# Reading a minibinder's interface with a bacteriocin immunity protein

The target is a bacteriocin immunity protein from Bacillota. Its binding site is a largely helical surface, where hydrophobic side chains lie among polar and charged ones.

Target sequence: MEVTQEQLHEMVQSEVNAAIAAKSLAPVKAKNTAWMELKNDISKFVNEKYGKNPKAYSLSDAVKTIIRFHLGVSNVYQINESNIDEARRIFELLKANI

The binder has 93 residues and meets the site mainly through its first helix.

Starting binder: NNDDVIEGEPLPVRLDRLDRKYFGSQANIIFIVAAIILIVIAIAQAKKDGDTRRTMRVTNQLASHQSQLRAAKRLARRLKAAVARTKQLIANQ

Predicted starting complex, target first:
Amino acid sequence: MEVTQEQLHEMVQSEVNAAIAAKSLAPVKAKNTAWMELKNDISKFVNEKYGKNPKAYSLSDAVKTIIRFHLGVSNVYQINESNIDEARRIFELLKANI
Amino acid sequence: NNDDVIEGEPLPVRLDRLDRKYFGSQANIIFIVAAIILIVIAIAQAKKDGDTRRTMRVTNQLASHQSQLRAAKRLARRLKAAVARTKQLIANQ
Repeated sequence: MEVTQEQLHEMVQSEVNAAIAAKSLAPVKAKNTAWMELKNDISKFVNEKYGKNPKAYSLSDAVKTIIRFHLGVSNVYQINESNIDEARRIFELLKANI
Repeated sequence: NNDDVIEGEPLPVRLDRLDRKYFGSQANIIFIVAAIILIVIAIAQAKKDGDTRRTMRVTNQLASHQSQLRAAKRLARRLKAAVARTKQLIANQ
């Protein structure tokens, strides 16, 4: 599916604004089940799109790396309830444009 | 088939080469999208800062990356089709 320049810009701008708002409402620290659920969803997406192919592991790693860079965290275990909504927004933008 | 064919290359070797190119194209698309996300954030910040020169500069970068994304997606579609066709040729041997 092809996305126009204007549609992509509007989608990303809307998601950035929503992520900023969600970040200011982020809850107090909680258990790290949030990362484990996101990790499973990333794996599921890659498996559904590319099947069981060893080369697909690098794509899962790429998605995780991009989310880490956006959040400014050094490892995935720093993804938790305080930043999971922002992490999921980036994941949705990647899914929509891959 | 025409642009992806290397004379004398066995079909299994062709399939592996095309499959590697396809997955490389997917990684490329992911990183271009990531760059576009960062550029849109930078545009929003430049506008908030009132920095007209920087806003214009990063807006031009957005257009360039959107063009790269379109080209990357065209290549990916071609490679996916080439992989599928090569698999079918192998299956028909």

Every structure and effect described here is computed, not measured. Each variant is built on the incumbent, the best design so far, and judged against it. All mutations are in the binder.

## Helix 1 and its neighbour

For A to Y at position 44 with Q to Y at position 66, the predicted verdict is strongly unfavorable. Neither original residue, in helices 1 and 2 respectively, touches the target steadily, and the variant cannot be placed reliably. The rings may disturb the binder's own packing.

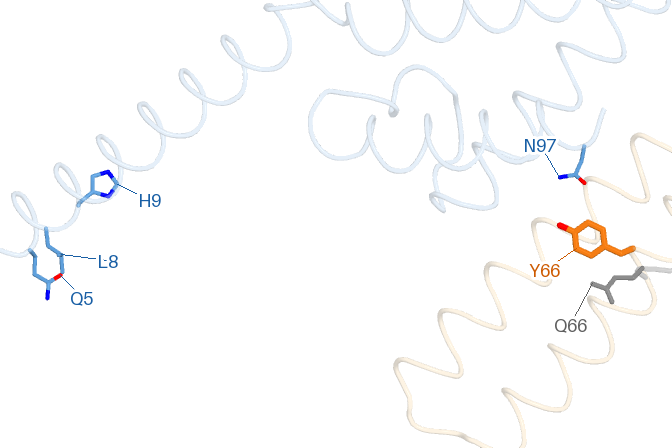
Q to Y at position 66, with the old side chain gray, the new one orange, and target Q5, L8, H9 and N97 blue. Dashes in these pictures mark polar contacts in a single prediction; the text goes by what most predictions agree on, which may be fewer bonds.

F to L at position 31 with A to Y at position 44 is computed to be highly detrimental. The F31 ring on helix 1 lies against target A62 and I66, whereas the variant has no dependable placement. Y44 also appears in the previous variant, so we cannot single out the lost ring.

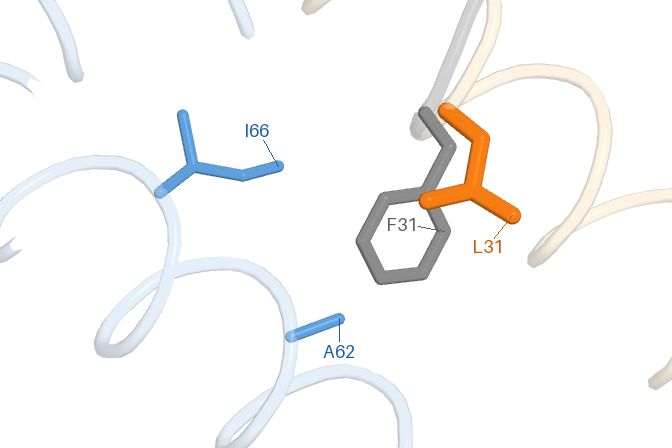
F to L at position 31, overlaid on the earlier pose beside target A62 and I66.

What Q to S at position 66 does to modelled binding is weaken it sharply. The docking becomes uncertain although the glutamine has no stable target partner, so the contacts do not explain this.

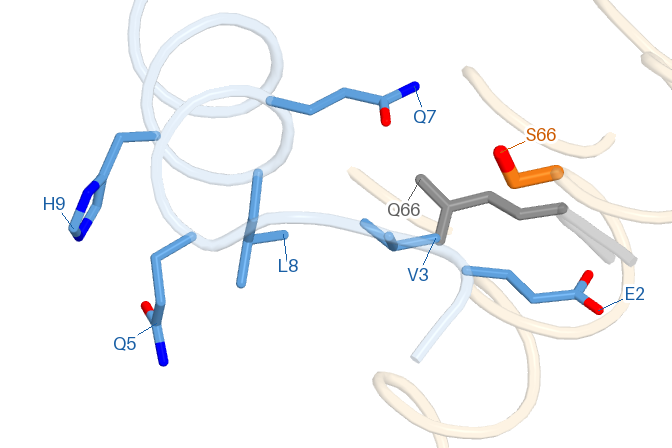
Q to S at position 66, with target residues including Q5, L8 and H9.

With Q to M at position 66 and K to L at position 73, predicted affinity falls far below the incumbent's. K73 on helix 2 hydrogen bonds to the backbone of target N97, which a leucine side chain cannot do. No clear binding mode emerges, and either mutation could be responsible.

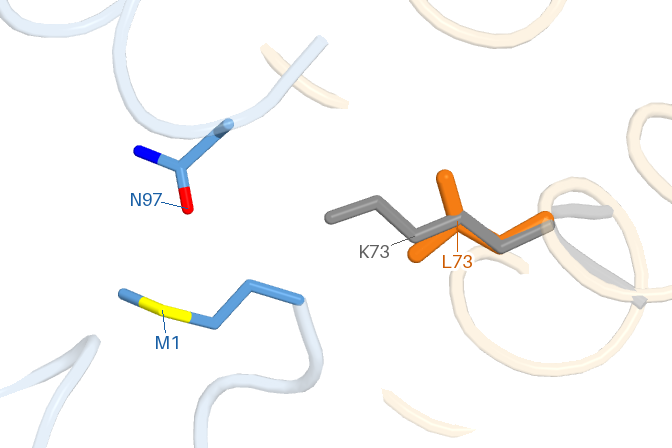
K to L at position 73, overlaid on the earlier pose with target M1 and N97.

Per the model, V to L at position 33 with L to F at position 62 probably impairs recognition severely. V33 on helix 1 rests against target L94 and N97, while L62 on helix 2 has no lasting target contact. Both side chains grow, so crowding is plausible, but the complex is too uncertain to tell.

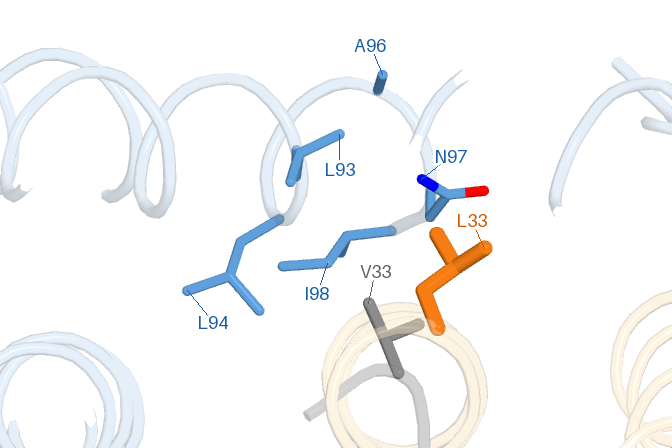
V to L at position 33, overlaid on the earlier pose near target L93, L94 and N97.

The predicted grip loosens with V to S at position 40. This helix 1 valine touches target V12, and the serine variant has no settled orientation. A small hydroxyl group is presumably a poor substitute in that nonpolar contact.

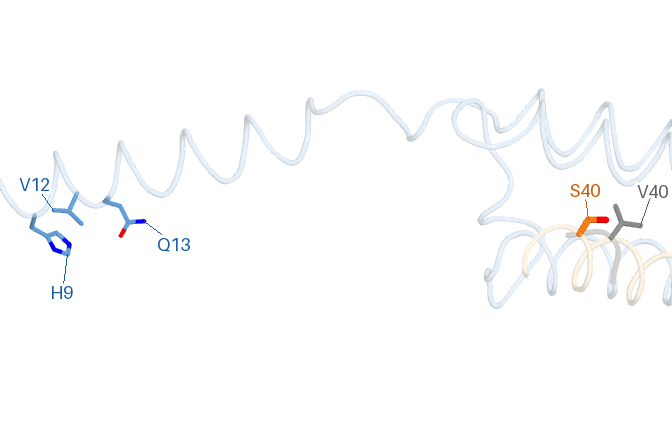
V to S at position 40, with target H9, V12 and Q13.

## The patch around target Y50 and K55

Looking at D to W at position 19 with A to V at position 44, the computed verdict is very unfavorable. D19 on helix 1 makes a salt bridge with target K55 and a hydrogen bond to N53 in a target loop. Losing that charge may explain the unresolved docking, though V44 could contribute.

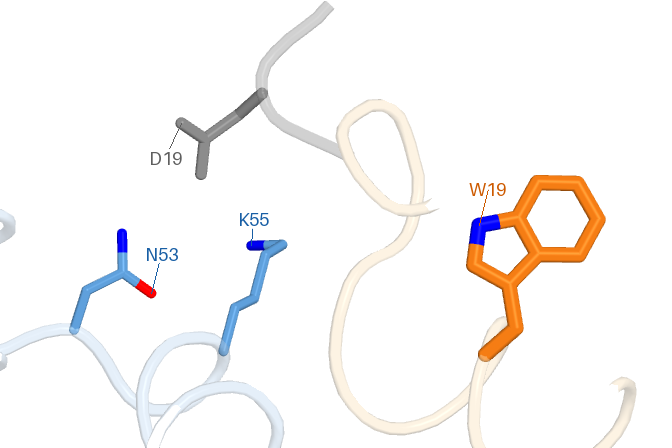
D to W at position 19, overlaid on the earlier pose beside target N53 and K55.

Q to V at position 26 is predicted to be highly beneficial, and this variant replaces the start as incumbent. The helix 1 glutamine contacts target Y50 and L59, hydrogen bonding to the tyrosine. Valine gives up that bond, keeps both neighbours and adds target I98, which suggests that this spot prefers hydrocarbon to an amide. Elsewhere, binder I30 gains target A62 and binder V33 gains target L93, while binder D19 and F23 let go of target N53.

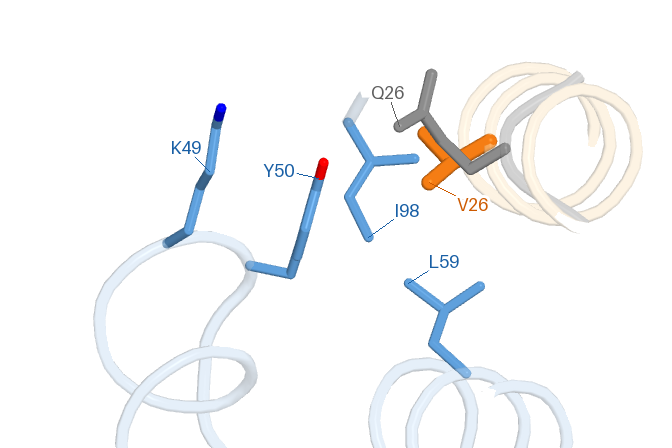
Q to V at position 26, with target K49, Y50, L59 and I98.

F to M at position 23 with V to M at position 40 is expected to weaken binding greatly. F23 on helix 1 spans target Y50, K55, A56 and L59, and methionine misses A56. Binder V40, which in this incumbent meets target L8, M11 and V12, gives way to a residue with no steady partner. Either loss could matter.

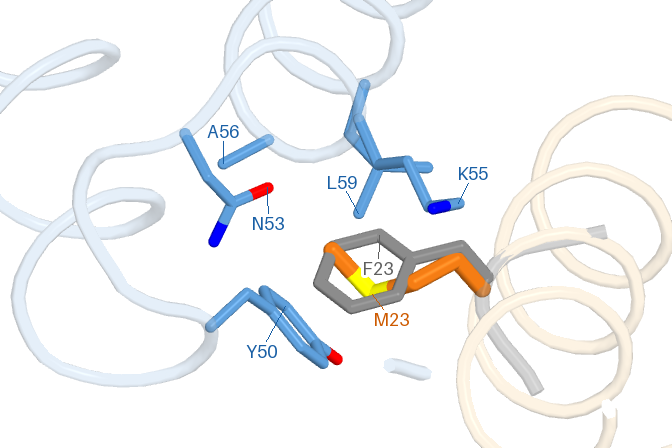
F to M at position 23, with target Y50, K55, A56 and L59.

## Along the helical face and its edges

With A to L at position 34 and I to V at position 41, modelled affinity drops steeply. On helix 1, A34 sits against target I66 and I41 against target E15. Leucine may not fit where a methyl group does, but there is no trustworthy complex to confirm that.

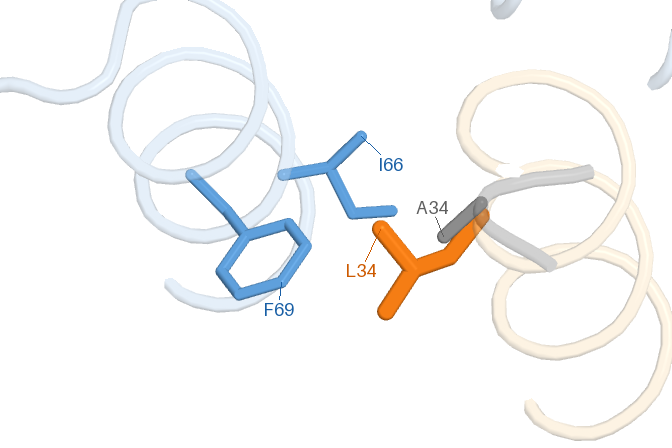
A to L at position 34, with target I66 and F69.

By prediction, D to E at position 19 probably impairs recognition. Glutamate keeps the salt bridge to target K55, leans on that lysine and hydrogen bonds to target N53. Binder D16 also pairs with the lysine. Meanwhile, binder F23 trades target L59 for N53, so the added polar contacts may come at the cost of more valuable hydrophobic packing.

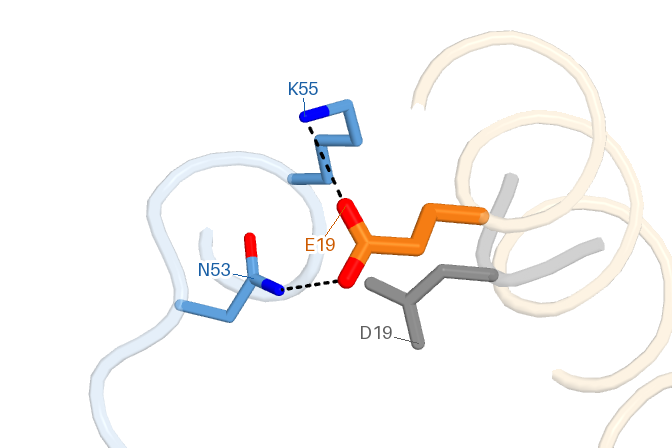
D to E at position 19, with target N53 and K55.

The computed grip loosens greatly with L to E at position 69. This helix 2 leucine only grazes target N97, which hardly explains why the variant loses a defined placement. A charge here might disrupt packing between the binder's helices.

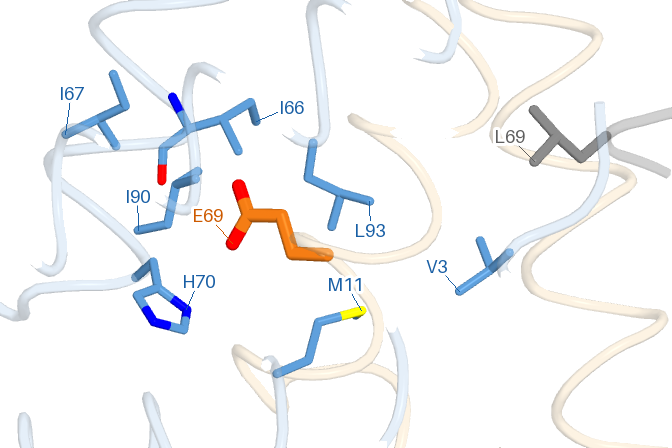
L to E at position 69, overlaid on the earlier pose with target residues including I66, H70, I90 and L93.

For V to I at position 26 with L to M at position 38, the predicted verdict is favorable, and both mutations carry forward. Isoleucine offers an extra carbon to the same target residues, Y50, L59 and I98. Further along helix 1, the flexible methionine reaches target F69, where leucine has no regular contact. Both plausibly bury more nonpolar surface, and their contributions cannot be separated.

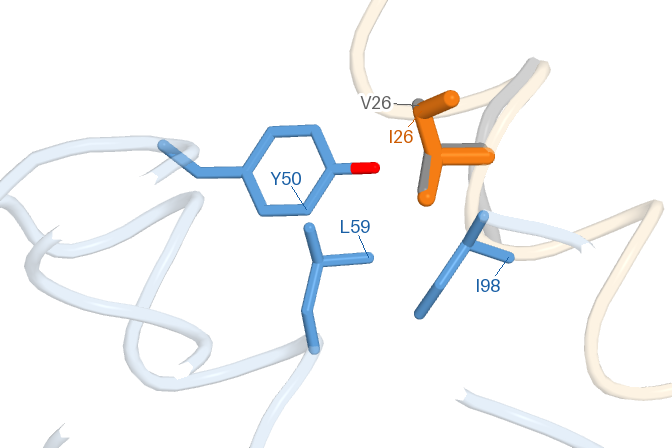
V to I at position 26, with target Y50, L59 and I98.

F to L at position 23 with I to M at position 37 is modelled as severely detrimental. The pair removes the ring beside target Y50 and alters a helix 1 residue lying against target H70 and L93. The resulting arrangement is ambiguous, and a poorer fit at either place is possible.

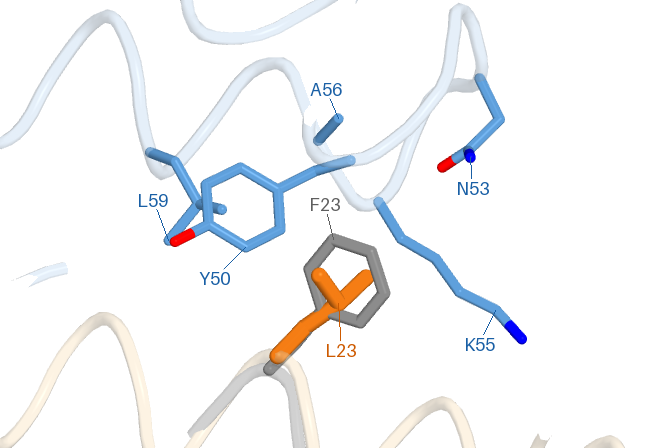
F to L at position 23, with target Y50, K55, A56 and L59.

What F to W at position 23 does to predicted binding is weaken it greatly. Tryptophan meets the same target residues, Y50, K55, A56 and L59, while binder I30 shifts from target A62 to L59. The bigger ring may nudge the helix, though the contacts say little about why the penalty is so large.

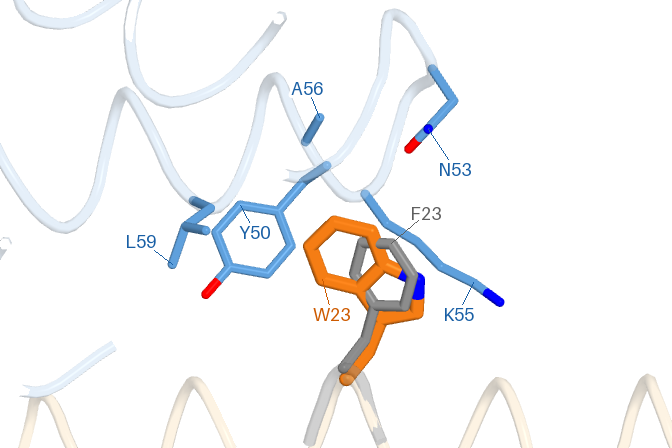
F to W at position 23, with the old binder overlaid on the new pose near target Y50, K55, A56 and L59.

With I to L at position 30 and I to E at position 41, computed affinity rises, making this the incumbent. L30 keeps target L94 and I98 and exchanges target A62 for V63. Where I41 merely brushes target H70, glutamate hydrogen bonds to it and forms a salt bridge with target R89, despite the like charge of target E86 nearby. Binder I37 also gains target I90, and binder D19 settles against target K55. The gain could come from the polar pairing, the repacking or both.

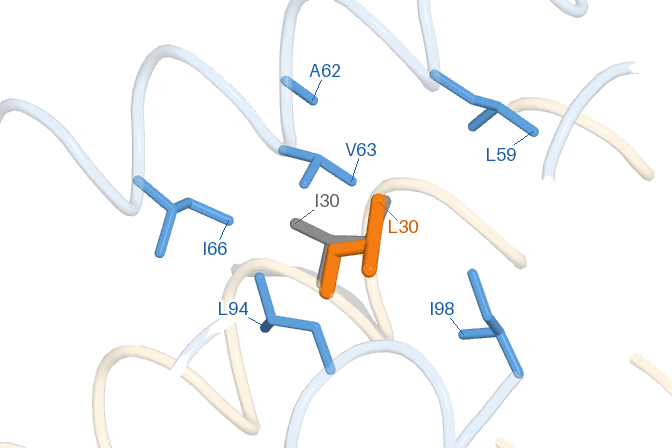
I to L at position 30, with target residues including A62, V63, L94 and I98.

## The pocket between target Y50, L59 and I98

With I to L at position 26, the predicted grip neither tightens nor loosens appreciably, and the incumbent stays. Both isomers touch target Y50, L59 and I98, so the pocket seems tolerant of either branching pattern. Binder D19 and F23 regain target N53, and binder L30 reaches target L59, without evident benefit.

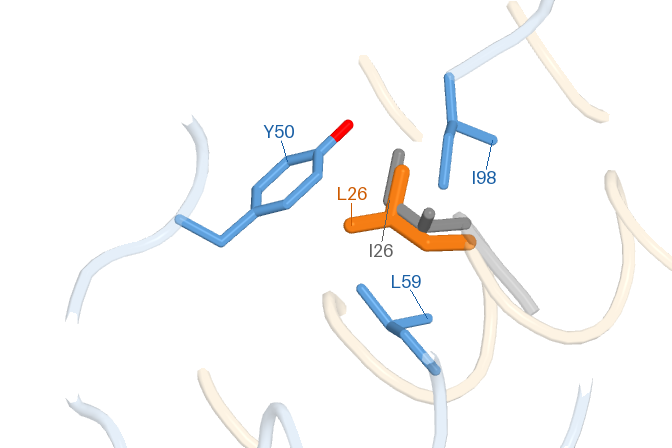
I to L at position 26, with target Y50, L59 and I98.

Looking at F to W at position 23 with I to D at position 26, the modelled verdict is strongly unfavorable. W23 loses target Y50 and A56, while gaining target S58 and a hydrogen bond to the backbone of target K55. D26 makes a salt bridge with target K49 and hydrogen bonds to target Y50, but loses target L59. Binder D19 also stops resting against target K55. Partly burying a carboxylate is probably costly, although tryptophan alone is already damaging in an earlier incumbent.

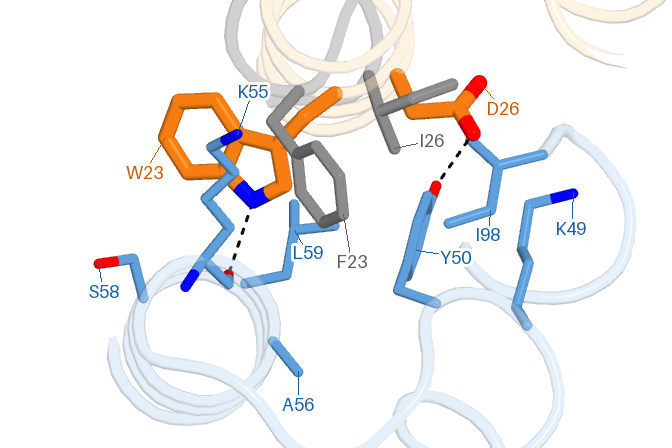
F to W at position 23 and I to D at position 26, with target residues including K49, Y50, K55, S58 and L59.

## The interface as a whole

The best design in the series carries I26, L30, M38 and E41. It is predicted to bind far better than the start, with a confidently modelled interface.

Final binder: NNDDVIEGEPLPVRLDRLDRKYFGSIANILFIVAAIIMIVEAIAQAKKDGDTRRTMRVTNQLASHQSQLRAAKRLARRLKAAVARTKQLIANQ

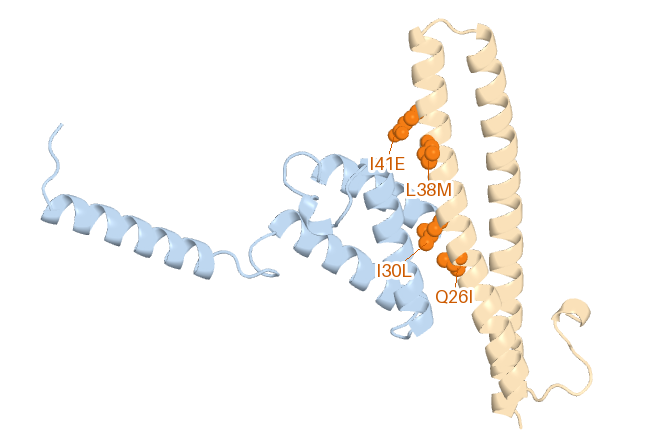
The final complex, with the target pale blue, the binder pale orange and side chains that differ from the start as orange spheres.

The predictions favor a hydrophobic stripe along helix 1 with an acid at each end. Binder position 23 does best as phenylalanine against target Y50, K55, A56 and L59. Position 26 wants a branched aliphatic residue, the clearest gain from a single mutation. Binder L30, F31, V33, A34 and I37 continue the stripe, and M38 extends it to target F69, though these positions are varied only in paired mutations.

At the ends, aspartate is preferred to glutamate at position 19, opposite target K55, and binder E41 complements target H70 and R89. The predictions argue against tryptophan at 23, the polar residues tried at 26 and serine at 40. They also favor leaving binder Q66 and L69 alone and, less certainly, A44, L62 and K73, since a residue with little target contact is not necessarily free to change.